# Substitutions in a minibinder against NudI

The target is the nucleoside triphosphatase NudI from Salmonella typhimurium. The site spans strands rich in charged side chains, with neighboring loops and a helix that offer hydrophobic patches.

Target sequence: MRQRTIVCPLIQNDGCYLLCKMADNRGVFPGQWALSGGGVEPGERIEEALRREIREELGEQLILSDITPWTFRDDIRIKTYADGRQEEIYMIYLIFDCVSANRDICINDEFQDYAWVKPEELALYDLNVATRHTLALKGLL

Starting binder, 76 residues in three helices: QRREELEAEARVMLQNLQQLFDRNDGDDEAVFYLMQDDEDDIRDEFVESEEDLRVYERAMNQMRAQYRAYAERRAR

Modelled complex:
Amino acid sequence: MRQRTIVCPLIQNDGCYLLCKMADNRGVFPGQWALSGGGVEPGERIEEALRREIREELGEQLILSDITPWTFRDDIRIKTYADGRQEEIYMIYLIFDCVSANRDICINDEFQDYAWVKPEELALYDLNVATRHTLALKGLL
Amino acid sequence: QRREELEAEARVMLQNLQQLFDRNDGDDEAVFYLMQDDEDDIRDEFVESEEDLRVYERAMNQMRAQYRAYAERRAR
């Protein structure tokens, strides 16, 4: 059974939270707003993967002053391939509270836009389901 | 040939997404994360040119529309 571990930073600066708009050619719901994040690669420690994903997706100029594990989810899926082969995959999602020292963002091609959003304005964004759930669980929606 | 492969992968992805939706009682969170992972696999293996990218994007957009319709019907 293959395992996939996803790290997801909930990043705040000065009371605002970072949201990124999915590119039109990515994901199930293109153009919805999401948190950044990605997979842990073989041989990576969890914080190493989180910092790499942040660097790759949000640029090298964003300075994190605090990273704190917050919550997790897991699931087992069955993936079917075009040749009919099936594979069980154990999915683990790790969510981190992050504080940045600045707001300098350089998004990569997974995103088309970004915004630093006041808590009371988060509900105005077209959030994907995963991000909506995460923010609601945090008490921000 | 490449077009046919991309279209077949998109069809199988739709089946996987529908199965995940059903197994998780309509919880799209797992679908979102797994879709991105599966999408990356297809792009890495089958997309090498601008023409490949256009075929990929069309197939994926059709698959997304079918998934959204499926999920909406099941949510009622």

None of these binders has been made or assayed; all structures and outcomes are computed. Each variant is built on the running best and compared with it, and its substitutions are carried forward only where stated.

## V12A, D28A and Q66E

Binder Val12 rests on target Thr80, Tyr81 and Ala82, and binder Asp28 on target Val129; binder Gln66 has no stable partner. The modelled interface is about as good after substitution. Binder Ala12 reaches only target Ala82, while position 28 keeps its contact, suggesting that neither original side chain is essential.

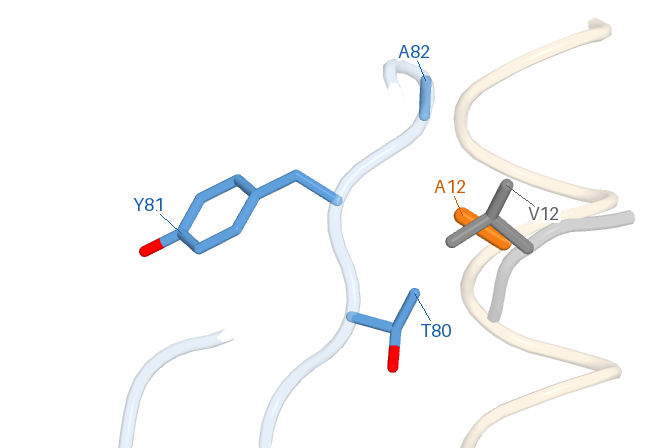
V12A beside target Thr80, Tyr81 and Ala82, with the old side chain gray, the new one orange and target residues blue. Dashes in these pictures mark polar contacts in a single prediction; the discussion ignores those that don't recur across predictions.

## N16T, D37Y and E39Q

Binder Asn16 and Glu39 hydrogen-bond to the backbones of target Thr80 and Gly27, respectively, and binder Asp37 forms a salt bridge with target Arg4. The combination is computed to be unfavorable. The new tyrosine lies against target Arg4, Ile6 and Gly38, but the binder shifts and those polar links disappear, which may outweigh the added packing.

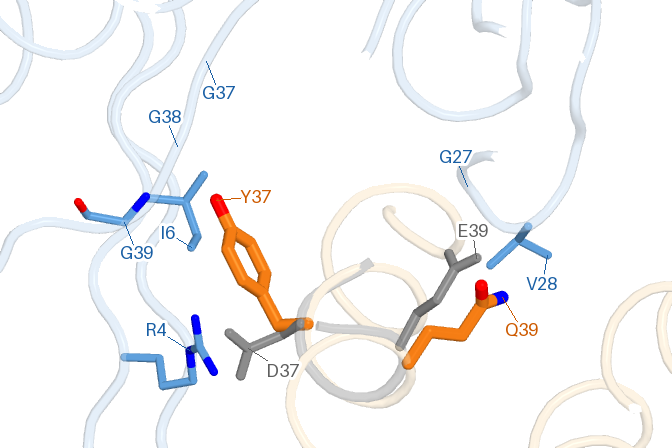
D37Y and E39Q with target Arg4, Ile6, Gly27 and Gly38.

## R23E and F32Y

Binder Arg23 hydrogen-bonds to the backbone of target Ile76, and binder Phe32 sits against target Met22 and Asn128. The computed effect is neutral. The glutamate loses the backbone bond, while the tyrosine preserves the ring's contacts and adds target Ala130, so loss and gain may cancel.

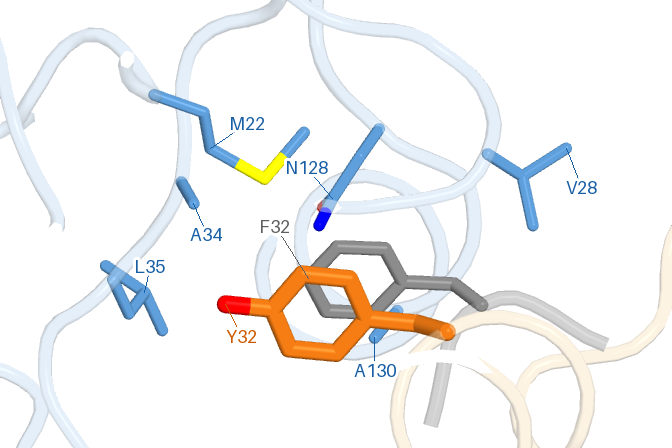
F32Y with target Met22, Asn128 and Ala130.

## A30L and L34A

On the binder's second helix, Ala30 only grazes target Tyr93, while Leu34, a turn along, contacts target Arg77 and Met91. The modelled interface improves greatly, and this variant becomes the running best. Binder Leu30 now reaches target Arg73 and Asp75. Binder Ala34 still touches target Arg77, which gains a salt bridge to binder Asp37. Moving bulk along the helix probably fits the strands better, though neither substitution can be credited alone.

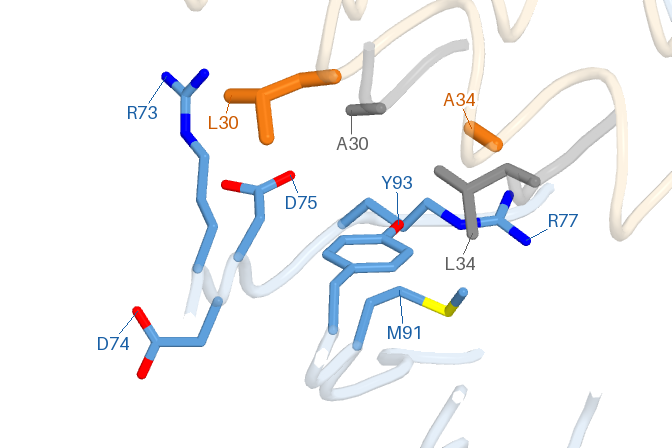
A30L and L34A with target Arg73, Asp75, Arg77, Met91 and Tyr93.

## R23K, L30Y and E57N

Binder Arg23 now engages target Asp75 and the Ile76 backbone, binder Leu30 contacts target Arg73 and Asp75, and binder Glu57 skims target Asn25. The set is computed to be favorable and is carried forward. The lysine preserves both polar links, the tyrosine lies against target Asp75, and the asparagine has no lasting partner. These contacts do not explain the gain.

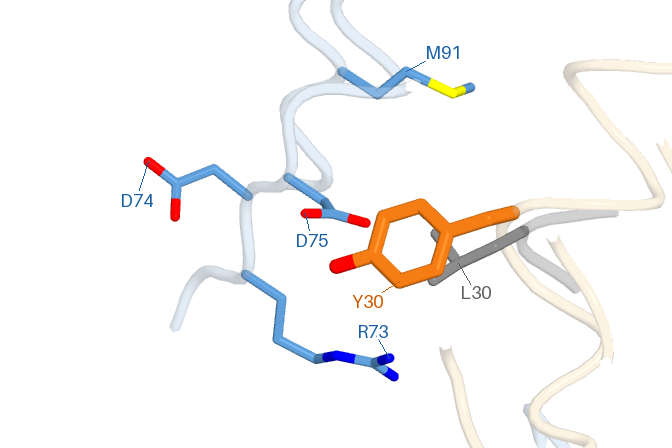
L30Y near target Arg73 and Asp75, with the old binder laid onto the new pose.

## Q36E, N57E and Y67F

Binder Tyr67, on the third helix, touches target Val28; binder Gln36 and Asn57 make no persistent contact. The modelled interface deteriorates sharply. The binder can no longer be placed reliably, so the cause cannot be traced to any substitution.

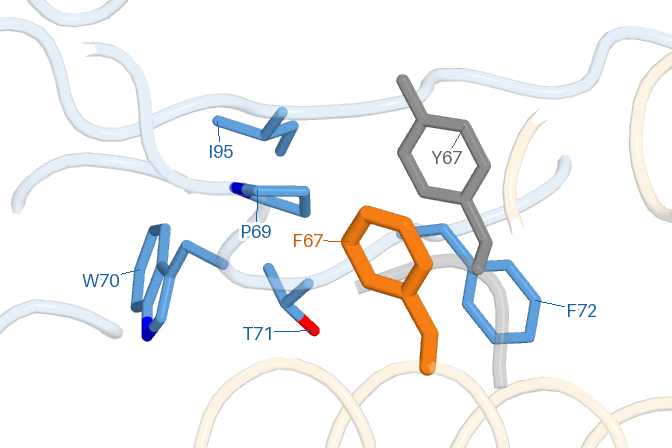
Y67F near target Trp70 and Phe72, with the old binder laid onto the new pose.

## N61D

Binder Asn61, also on the third helix, has no regular partner on NudI. Its replacement is computed to make little difference. The aspartate is likewise unengaged, which probably explains why its charge is tolerated.

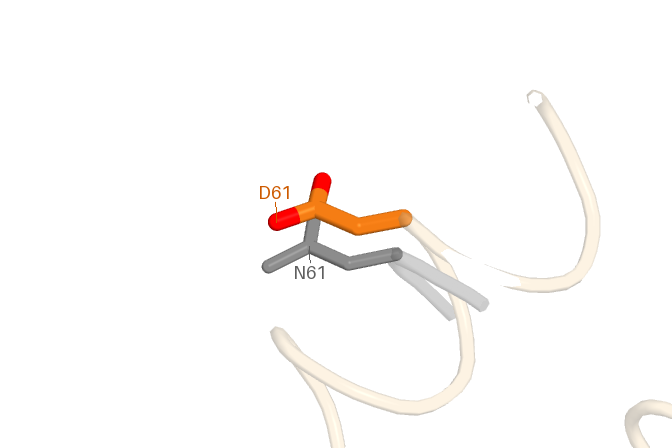
N61D, with no target residue near enough to draw.

## D28V

Binder Asp28 now touches target Phe29 and Val129 and hydrogen-bonds to the target backbone at Val129 and Ala130. Valine is computed to be unfavorable. It retains only the packing against target Val129. Because alanine is tolerated here in combination, valine's branched shape may matter more than the missing hydrogen bonds.

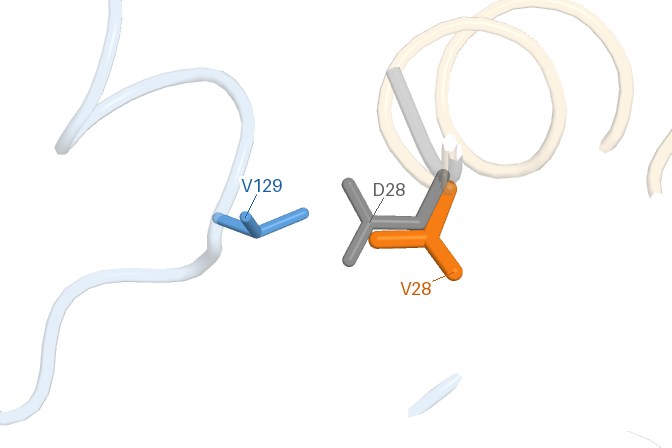
D28V beside target Val129, with the old binder laid onto the new pose.

## E29M

Binder Glu29 lies against target Arg73, Tyr93 and Ala130, forming a salt bridge with the arginine. The modelled interface improves slightly, making this the running best. Methionine keeps the same neighbors, and its backbone hydrogen-bonds to target Tyr93. A flexible nonpolar chain may suit this partly hydrophobic spot just enough to offset the lost salt bridge.

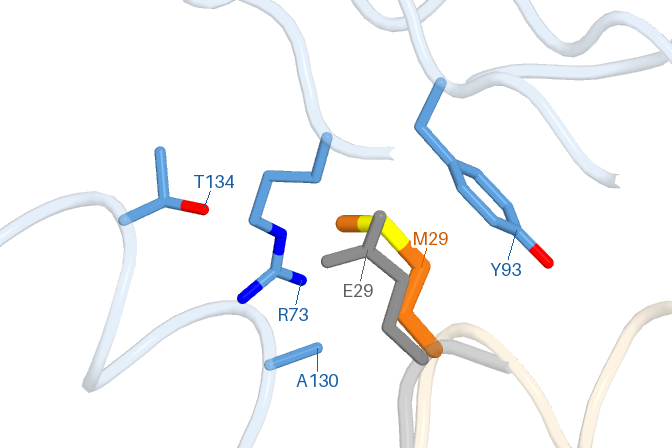
E29M with target Arg73, Tyr93, Ala130 and Thr134.

## E9V

Binder Glu9, on the first helix, leans on target Ala82. With valine, the modelled interface deteriorates. The shorter side chain scarcely reaches its partner, and the binder moves, losing polar links from its Asn24 and Asp27 to target Asp75 and Arg73. Reduced reach or valine's weaker helix preference could be responsible.

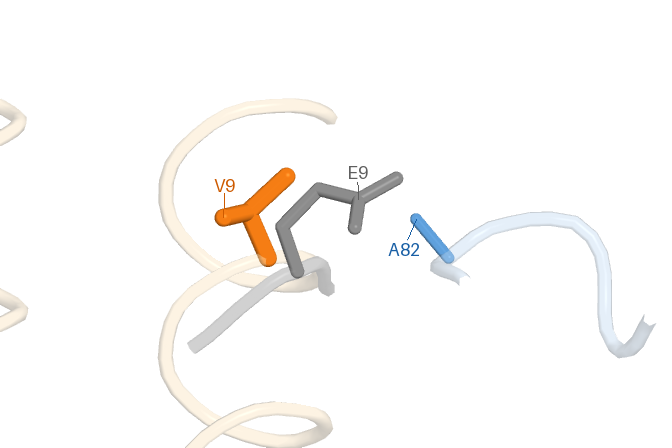
E9V beside target Ala82, with the old binder laid onto the new pose.

## Y33M

Binder Tyr33 nestles among target Ile6, Gly38 and Tyr93 and hydrogen-bonds to the backbone of target Gly37. The substitution is computed to be strongly unfavorable. Methionine instead meets target Met91, Ile92 and Tyr93 in a displaced pose. The flat aromatic ring probably seats the helix in a way that a flexible chain cannot.

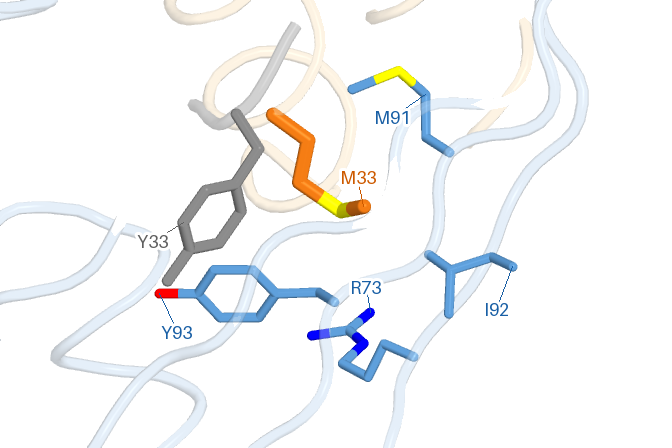
Y33M near target Met91, Ile92 and Tyr93, with the old binder laid onto the new pose.

## K23R and R64L

Binder Lys23 engages target Asp75 and the Ile76 backbone, while binder Arg64 now has no stable contact. The modelled interface deteriorates greatly. Arginine keeps the lysine's polar links, and leucine settles on target Val28 and Pro30 as the pose changes and first-helix contacts are lost. The new hydrophobic contact may draw the binder out of position, although its effect is not isolated.

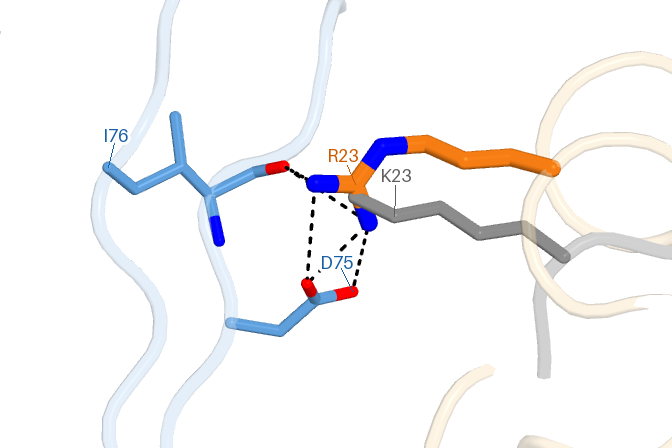
K23R with target Asp75 and Ile76.

## D28M, F32V and A34D

Binder Asp28 contacts target Val129 and Ala130, binder Phe32 covers target Met22 and Gly27, and binder Ala34 touches target Arg77. Together the substitutions are computed to be highly unfavorable. In a shifted pose, methionine touches target Val129, valine moves to target Phe29, Asn128 and Ala130, and aspartate meets target Arg77, Met91 and Tyr93. Losing a ring and partly burying a charge are both plausible costs.

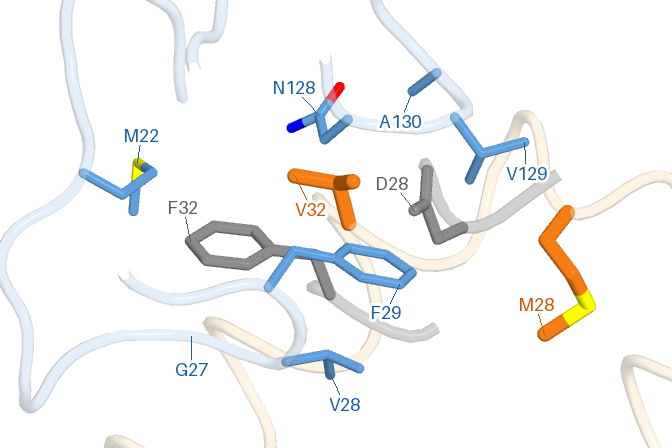
F32V and D28M with target Met22, Phe29, Asn128, Val129 and Ala130.

## M29E, Y33F and D37Y

Binder Met29 contacts target Arg73, Tyr93 and Ala130, binder Tyr33 sits by target Ile6, Gly38 and Tyr93, and binder Asp37 pairs with target Arg4. The modelled interface neither improves nor deteriorates appreciably. Glutamate hydrogen-bonds to target Asn128, and the new tyrosine to the backbone of target Thr5. Phenylalanine preserves the packing at binder position 33, suggesting that the ring matters more than its hydroxyl.

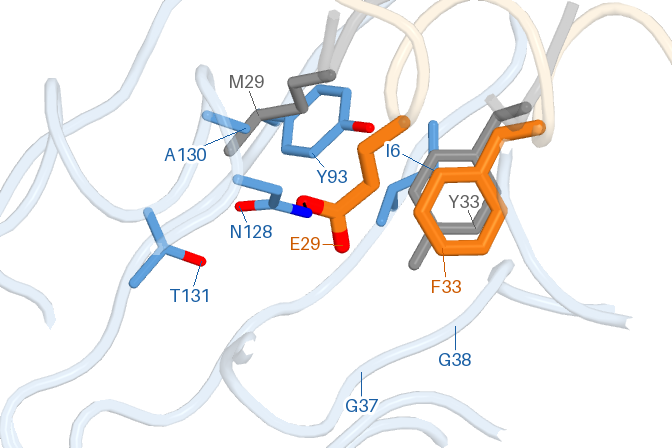
Y33F and M29E with target Ile6, Gly38, Tyr93, Asn128 and Ala130.

## A8E, M29E and A34D

Binder Ala8 brushes target Ala82, binder Met29 rests on target Arg73, Tyr93 and Ala130, and binder Ala34 abuts target Arg77. This variant is computed to be very unfavorable. No dependable pose emerges, so contacts offer no explanation, though extra negative charge on an already acidic binder may contribute.

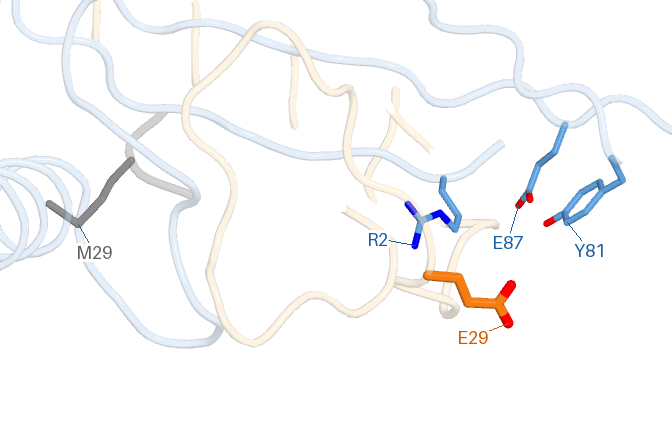
M29E near target Arg2, Tyr81 and Glu87, with the old binder laid onto the new pose.

## D28A and M29E

Binder Asp28 touches target Val129 and bonds to the backbone of target Ala130, while binder Met29 contacts target Arg73, Tyr93 and Ala130. The computed outcome is essentially unchanged. The binder shifts and alanine makes little contact, but glutamate forms a salt bridge with target Arg73 and a hydrogen bond to target His133, which may compensate.

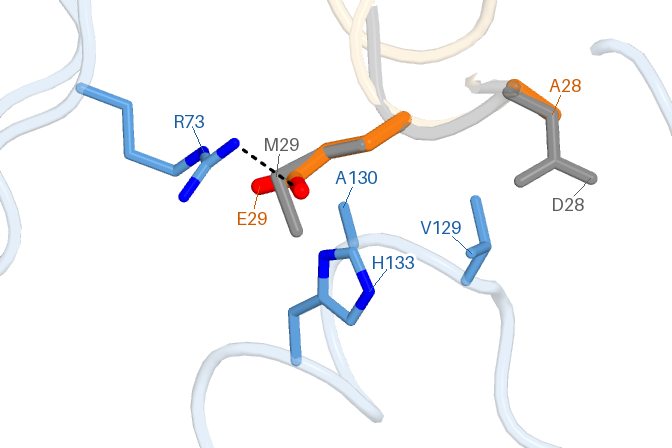
M29E and D28A near target Arg73, Val129 and His133, with the old binder laid onto the new pose.

## R23K, E29M, A30Y, L34A and E57N together

The overall best is the variant obtained with E29M. It carries these five substitutions relative to the start, and its confidently modelled interface is greatly improved.

Final sequence: QRREELEAEARVMLQNLQQLFDKNDGDDMYVFYAMQDDEDDIRDEFVESEEDLRVYNRAMNQMRAQYRAYAERRAR

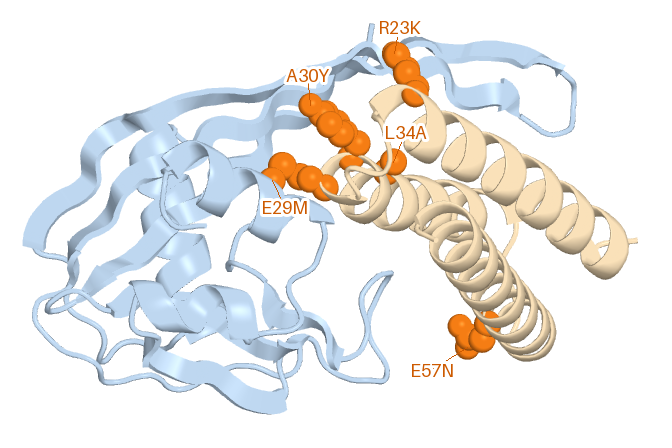
The whole final complex, with the target pale blue, the binder pale orange and side chains that differ from the start as orange spheres.

The predictions favor an interface centered on the binder's second helix. They prefer an aromatic ring at position 33, against target Ile6, Gly38 and Tyr93. They also favor a large side chain at position 30, over target Asp75, paired with a small one at 34, beside target Arg77. Methionine has only a slight edge over glutamate at 29, and position 32 appears to accept either phenylalanine or tyrosine.

Around this core, the best model matches charges: binder Lys23 meets target Asp75, while binder Asp27, Asp37, Asp38 and Asp41 face the target's arginines and Lys79. Binder Glu9 and Asn16 lie along target residues 79 to 82. Most of these outer contacts are not varied individually, so their importance is less certain.

The predictions disfavor valine at binder positions 9 and 28 and methionine at 33. Aspartate at 34, leucine at 64 and the set of Q36E, N57E and Y67F also warrant caution, although that evidence comes only from combined substitutions.